User: The target is a GAF domain-containing protein from Bacteroidia: MSKKLEKYDRLYEQIKQYIVTTEDIWARLATMEAVLHHKMQTFFWTGVYVLVDDELLVRSYQGPVACQKLRHHTGVCWAAVSSGKTVIVPNVEEFPGHIACNSASKSEIVIPLRDREGKVFGCLDVDSDRPDAFDEEDEQGLCKILSLLYSN
The starting design is a 90-residue minibinder: MEREVLERNRIDAADGDSVLEVTIFRRPDGDLAAEVRYGTPDPSSGEPVFFPDSIQQEVADLDEGRDFLRRFVGYFSEEDAAKLRFEPAQ

Backbone model:
């Protein structure tokens, strides 16, 4: 197992213990964001957008102020919620239709968030100020942590 | 007024799990846009089930629309981008 996956496994166990006090998904998401953002050195911005009336609106996040809403149906977050798949972007400047909320962001991973029925309701969006910061191990680790959203 | 579809193409994605539908259309206000819709095959109906949301990009003309669609689809799969055909809608 890689060092990165071992770190995700340790964070998974920590988060699992922290979230036992509530089943509220928004409290759980905020907890996941805080733990991940403070422990992962490449995480420059970590947050959640949710689908509301044909827009993506920010909910909880860690990091500098970002776009409160994404309304143009373009960019990495819209690609993820529109496809239902994780989108990994090694260089945001090369992503067609990219919307820059912060010029320091260089790479990005966006994972769709699903309700109990499997329907996409939003996404977890992680930006790094380093290029090529995310790969399939980040998808694997983050998805494992997100599996705790509805646990217990 | 309805949007006017100028070009449309549907492809089966190389991932084996997705159908993509790309369009270039004119909005009622006259602006052009390119759209990518994602869907999953539905063998029972013969029509894909599309996600309710799509990627849309305002473009200045058909050439810019085609360029965006090639770049966007090609960002994820050069094979899928090679399947795109830009012919007038029937």
């Amino acid at each position: 197992m890689s060092k990165k996956l071992e770190k995700y496994d340790r964070l998974y166990e920590q988060i699992k213990q922290y979230i036992v006090t509530t089943e509220d998904i928004w409290a759980r998401l905020a907890t996941m964001e805080a733990v991940l953002h403070h422990k992962m050195q490449t995480f420059f911005w970590t947050g959640v957008y949710v689908l509301v009336d044909d827009e993506l609106l920010v909910r909880s996040y860690q990091g500098p102020v970002a776009c409160q809403k994404l309304r143009h149906h373009t960019g990495v977050c819209w690609a993820a919620v529109s496809s239902g798949k994780t989108v990994i972007v090694p260089n945001v400047e090369e992503f067609p239709g990219h919307i820059a909320c912060n010029s320091a962001s260089k790479s990005e991973i966006v994972i769709p968030l699903r309700d109990r029925e499997g329907k996409v309701f939003g996404c977890l969006d992680v930006d790094s100020d380093r290029p090529d910061a995310f790969d399939e191990e980040d998808e694997q680790g983050l998805c494992k942590i997100l599996s705790l959203l509805y646990s217990n | 007024m309805e949007r006017e579809v100028l070009e449309r193409n549907r492809i089966d994605a190389a991932d084996g799990d997705s159908v993509l539908e790309v369009t270039i259309f004119r909005r009622p206000d006259g602006d052009l846009a390119a759209e990518v819709r994602y869907g999953t095959p539905d063998p029972s109906s013969g029509e894909p089930v599309f996600f309710p949301d799509s990627i849309q990009q305002e473009v200045a003309d058909l050439d810019e629309g085609r360029d965006f669609l090639r770049r966007f689809v090609g960002y994820f799969s050069e094979e899928d981008a090679a399947k795109l055909r830009f012919e007038p809608a029937q």
Where do they meet?

Model: The site includes the target's helical stretch from Trp78 to Ser83, strand residues such as Leu51 and Val87, and loops bearing His73, Lys85, Phe95 and Pro96. The binder meets it with loops, strands and a helix. Every structure and binding outcome here is a computed prediction, with nothing measured.

User: Is the binder edit Phe68→Trp bad news for binding?

Model: Yes, predicted binding suffers. Phe68, on the binder's helix, rests against the target's Pro96. With tryptophan, no reliable pose emerges, perhaps because the larger ring fits poorly there.

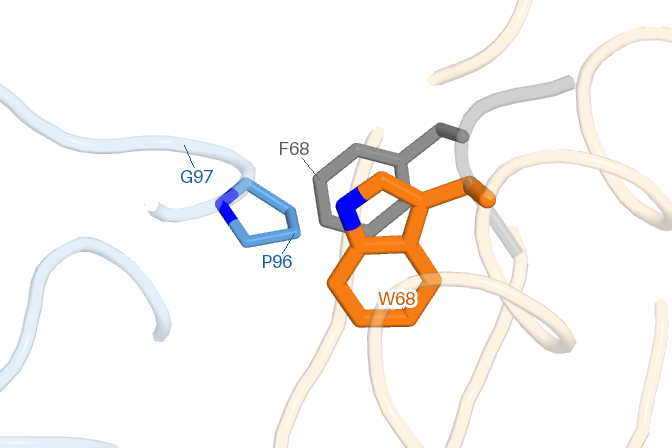
Phe68→Trp near Pro96 and Gly97, with the old side chain gray, the new one orange and target residues blue. Each close-up shows one of several predicted models, with close polar atoms joined by dashes; the description keeps to bonds found in a majority of the models.

User: True or false: compared with the starting design, Asp53→Glu changes binding very little.

Model: False; predicted binding improves. In its binder loop, Asp53 touches the target's Leu51 and Trp78 but lies near the target's Asp54, also negative. Glutamate keeps those contacts, reaches Val81 and Ser82, and loses that close pairing of like charges. Its extra length probably helps on both fronts, although the binder's Phe51 slips off Ser82 and Gly84. This edit carries forward.

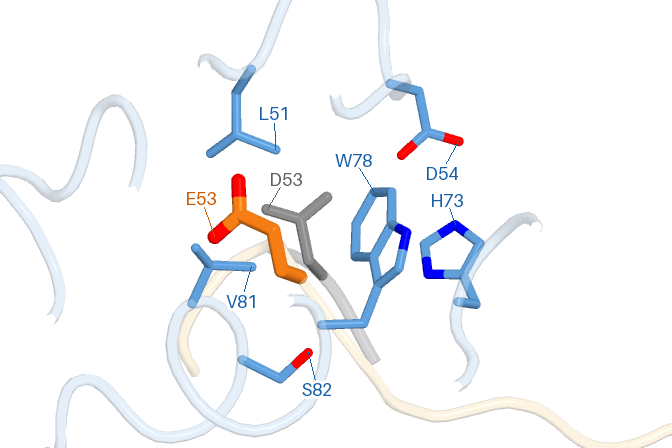
Asp53→Glu with the target's Leu51, Asp54, Trp78, Val81 and Ser82.

User: Does Asp15→Val make this a better binder?

Model: No, a far worse one by prediction. Asp15, in a binder loop, forms a salt bridge with the target's Lys85. Valine has no charge to offer, and the variant finds no dependable pose, suggesting that the bridge helps anchor the complex.

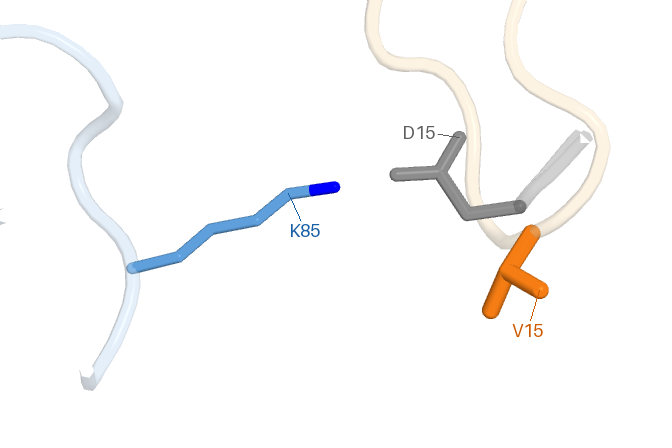
Asp15→Val beside the target's Lys85.

User: Does the Tyr75→Lys variant bind more tightly than the best design so far?

Model: No; predicted binding is much weaker. Tyr75, on the binder's helix, lies against the target's Phe95 and Pro96. With lysine, the binder cannot be placed with confidence. A flexible, charged chain is probably a poor substitute for a ring on that nonpolar surface.

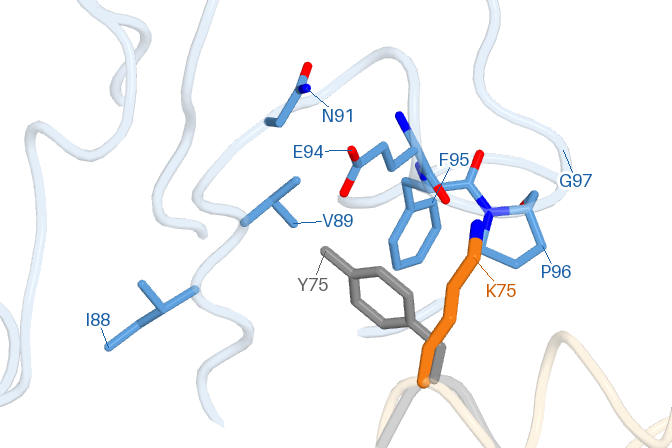
Tyr75→Lys, laid onto the earlier design's pose, near the target's Val89, Glu94, Phe95 and Pro96.

User: Is Phe51→Ile bad news for binding?

Model: No, the prediction is neutral news. The binder's loop residue Phe51 touches the target's Ser83. Isoleucine touches Ser82 as well, and the binder's Ser18 gains a hydrogen bond to Lys85, without a clear benefit. The ring seems dispensable, but Phe51 stays for now.

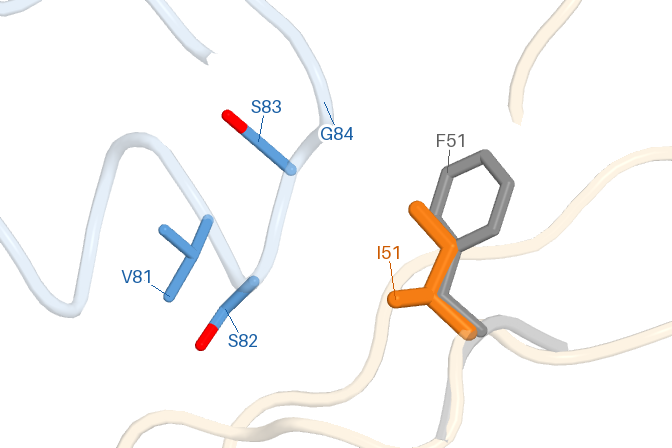
Phe51→Ile beside the target's Ser82, Ser83 and Gly84.

User: True or false: Phe72→Ser changes binding very little.

Model: False; predicted binding deteriorates sharply. Phe72, on the binder's helix, covers the target's Phe95 and Pro96. The serine variant has no trustworthy pose, probably because such a small, polar side chain leaves that patch uncovered.

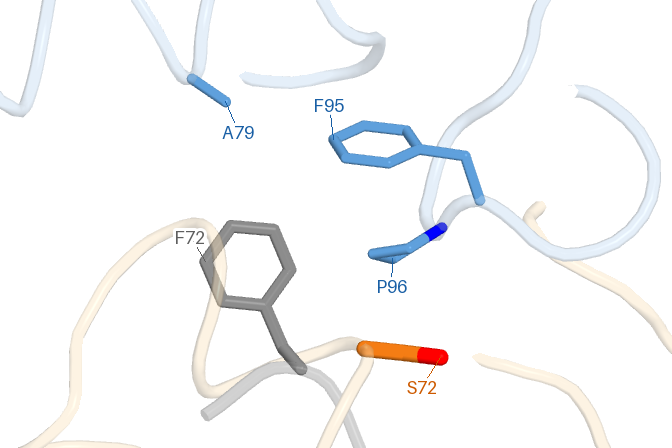
Phe72→Ser facing the target's Ala79, Phe95 and Pro96.

User: Does Asp17→Gln make this a better binder?

Model: No, it is predicted to be about the same. Asp17, in a binder loop, only grazes the target's Lys85, and glutamine makes no lasting contact, though the binder's Ser18 picks up a hydrogen bond to that lysine. This charge appears to matter much less than that of Asp15. The edit is not kept.

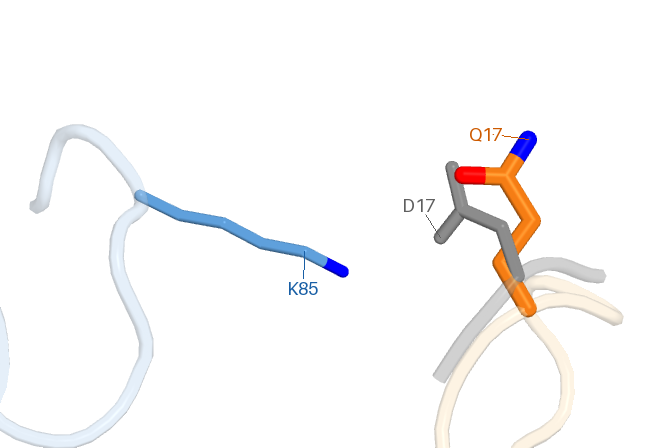
Asp17→Gln near the target's Lys85.

User: Does the Ser54→Leu variant bind more tightly than the best design so far?

Model: No; computed binding is far weaker. The binder's loop residue Ser54 makes hydrogen bonds involving backbone atoms with the target's His73 and Ser82. Leucine leaves the pose uncertain. Its bulk may disrupt the close approach those bonds need.

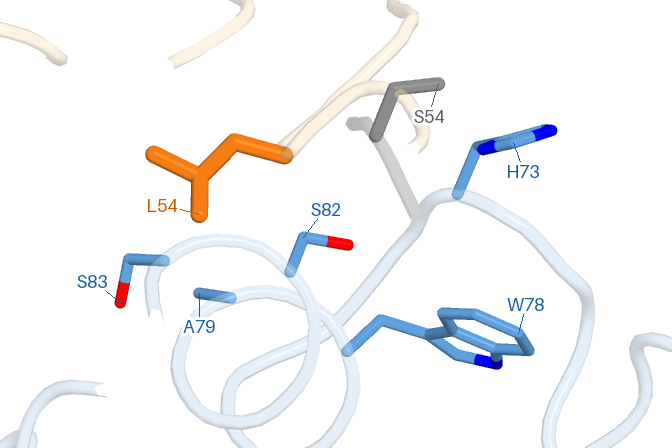
Ser54→Leu among the target's His73, Trp78, Ala79, Ser82 and Ser83.

User: Is Phe72→Asp bad news for binding?

Model: Yes, predicted binding suffers badly. The binder's helix again gives up the ring that meets the target's Phe95 and Pro96, and no convincing pose results. As with serine, lost nonpolar surface is a likely cause, and burying a charge would add to the cost.

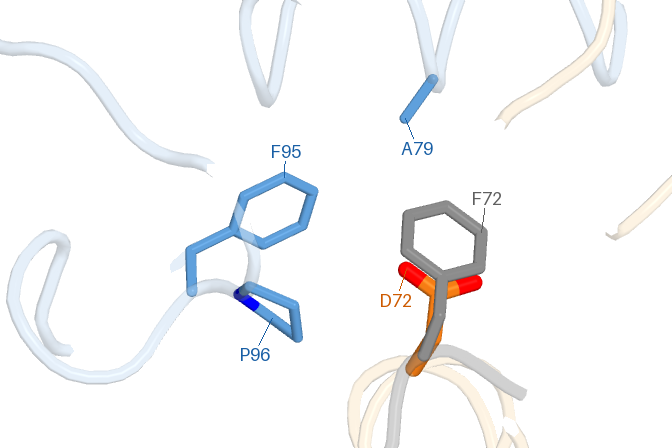
Phe72→Asp facing the target's Ala79, Phe95 and Pro96.

User: True or false: Tyr75→Phe changes binding very little.

Model: False; predicted binding improves greatly. Without tyrosine's hydroxyl, this helix ring keeps the target's Phe95 and Pro96 and also reaches Val89. Elsewhere, the binder's Phe72 meets Ala79, its Gln57 meets Thr74, and its Ser18 hydrogen-bonds to Lys85. A fully nonpolar ring plausibly settles better into this patch. Phe75 joins Glu53 in the best design so far.

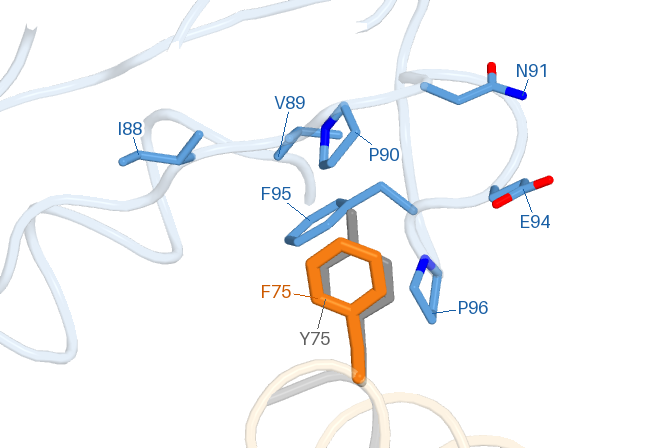
Tyr75→Phe with the target's Val89, Pro90, Glu94, Phe95 and Pro96.

User: Does Phe51→His make this a better binder?

Model: No, the prediction is a worse one. Histidine keeps this loop position's contact with the target's Ser83 and adds a hydrogen bond to the Ser82 backbone. However, the binder's Gln57 leaves Thr74 and its Arg71 leaves Pro96. Those distant losses may outweigh the new bond.

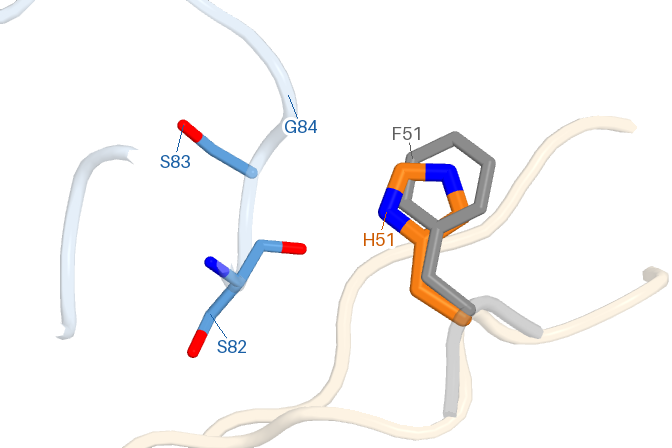
Phe51→His beside the target's Ser82, Ser83 and Gly84.

User: Does the Phe68→His variant bind more tightly than the best design so far?

Model: No; predicted binding is much weaker. Histidine still touches the target's Pro96 from the helix. The binder's Ile55 gains contacts with His73, Thr74 and Ser82, while its Gln57 and Arg71 lose Thr74 and Pro96. That reshuffle does not readily explain so large a drop. Given the tryptophan result too, the spot may favor phenylalanine's size and nonpolar character.

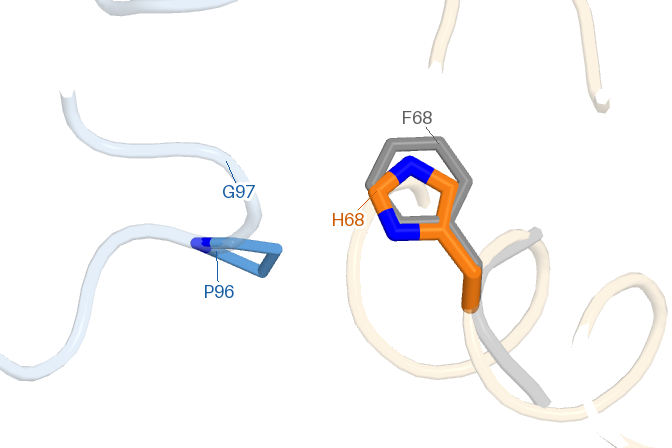
Phe68→His near the target's Pro96 and Gly97.

User: Is Tyr38→Trp bad news for binding?

Model: No, predicted binding holds about level. On this binder strand, either ring lies against the target's Ser82 and Ser83. The binder's Gln57, Arg71 and Phe72 lose their respective contacts with Thr74, Pro96 and Ala79 at no evident cost, so such losses alone are a poor guide. Tyr38 stays.

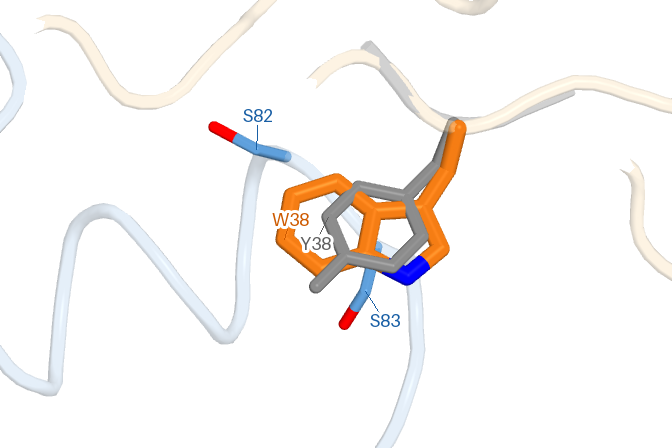
Tyr38→Trp against the target's Ser82 and Ser83.

User: True or false: Phe72→Leu changes binding very little.

Model: False; predicted binding falls steeply. Leucine keeps the target's Phe95 and Pro96 but misses Ala79. The binder's Ile55 shifts from Trp78 to Ser82, its Tyr38 loses Ser82, and its Gln57 trades packing on Thr74 for a hydrogen bond. Alongside serine and aspartate, this suggests the helix position needs a broad, flat ring, beyond simply being nonpolar.

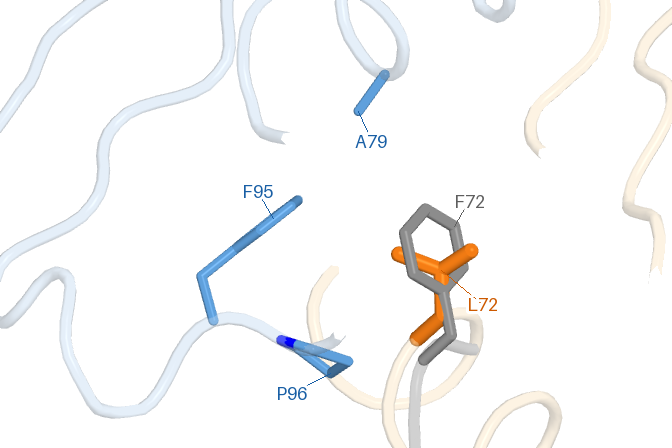
Phe72→Leu facing the target's Ala79, Phe95 and Pro96.

User: Does Phe51→Asn make this a better binder?

Model: Yes, it is predicted to. The loop residue gives up packing against the target's Ser83 and hydrogen-bonds to the Ser82 backbone. Histidine also bonds there yet fares worse, so the bond alone is not the explanation. The smaller asparagine may form it without straining the rest of the interface. Asn51 carries forward with Glu53 and Phe75.

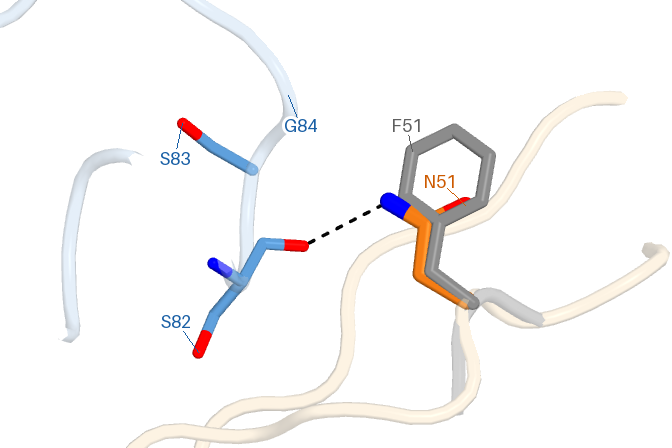
Phe51→Asn beside the target's Ser82, Ser83 and Gly84.

User: Does the Phe75→Met variant bind more tightly than the best design so far?

Model: No; predicted binding is far weaker. From the helix, phenylalanine spans the target's Val89, Phe95 and Pro96, whereas methionine reaches only Phe95. Like lysine, it is a flexible chain that apparently cannot replace a ring here.

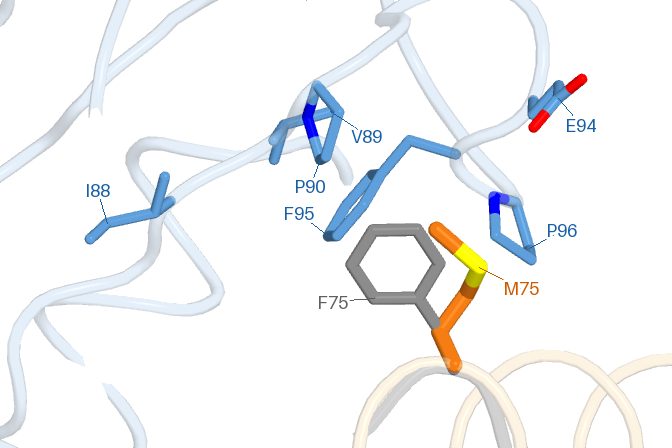
Phe75→Met near the target's Val89, Phe95 and Pro96.

User: Is Glu53→Leu bad news for binding?

Model: Yes, predicted binding suffers. Both side chains at this loop position touch the target's Leu51, Trp78, Val81 and Ser82, so the contacts do not explain it. Glutamate may pack with its stem while keeping its charged tip in water, an arrangement less available to the shorter aspartate and impossible for leucine.

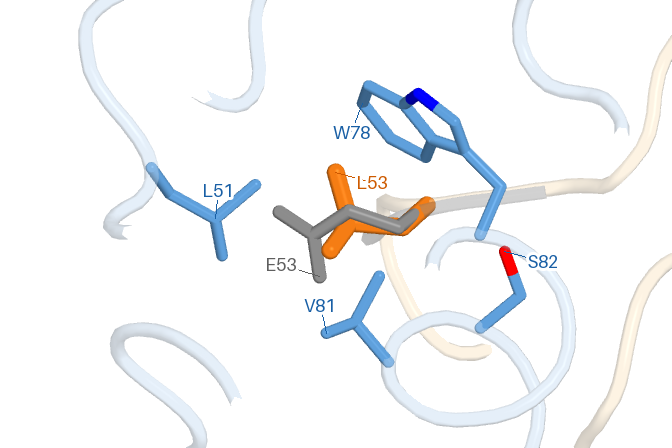
Glu53→Leu with the target's Leu51, Trp78, Val81 and Ser82.

User: Which design comes out best overall?

Model: The one combining Asp53→Glu, Tyr75→Phe and Phe51→Asn: MEREVLERNRIDAADGDSVLEVTIFRRPDGDLAAEVRYGTPDPSSGEPVFNPESIQQEVADLDEGRDFLRRFVGFFSEEDAAKLRFEPAQ
It is predicted to bind far better than the starting design, and its interface is modelled with confidence.

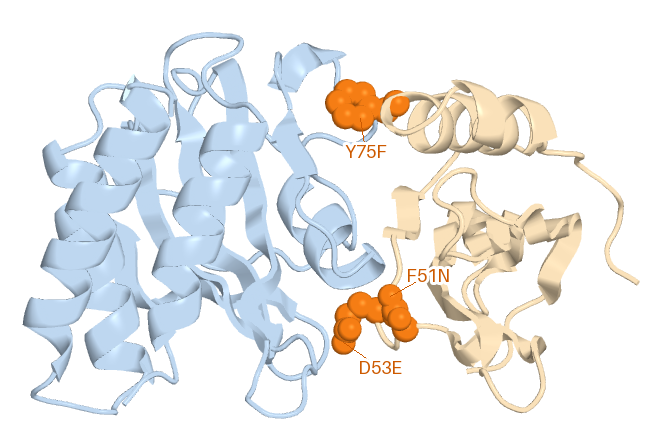
The final complex, with the target pale blue, the binder pale orange and side chains that differ from the start as orange spheres.

User: What does this target want from a binder?

Model: The predictions favor a cluster of phenylalanines on the binder's helix, at positions 68, 72 and 75, covering the target's Phe95 and Pro96 and extending to Ala79 and Val89. The binder's Phe76, never varied, adds contact with Val87 and Phe95.

In the binder's loops, they favor a negative Asp15 opposite the target's Lys85, a small Ser54 near His73 and Ser82, a long, polar Glu53 along Trp78, and a compact Asn51 bonding to the Ser82 backbone. The binder's Ile55 packs against Trp78 and Ala79, and its Gln56 pairs backbones with His73, though neither is varied. Binder positions 17 and 38 tolerate the replacements tried.

The predictions argue against leucine at binder positions 53 and 54, histidine at 51 and valine at 15. Above all, they disfavor trading the helix phenylalanines for polar, charged, flexible or bulkier side chains, and even tyrosine's hydroxyl appears costly at position 75.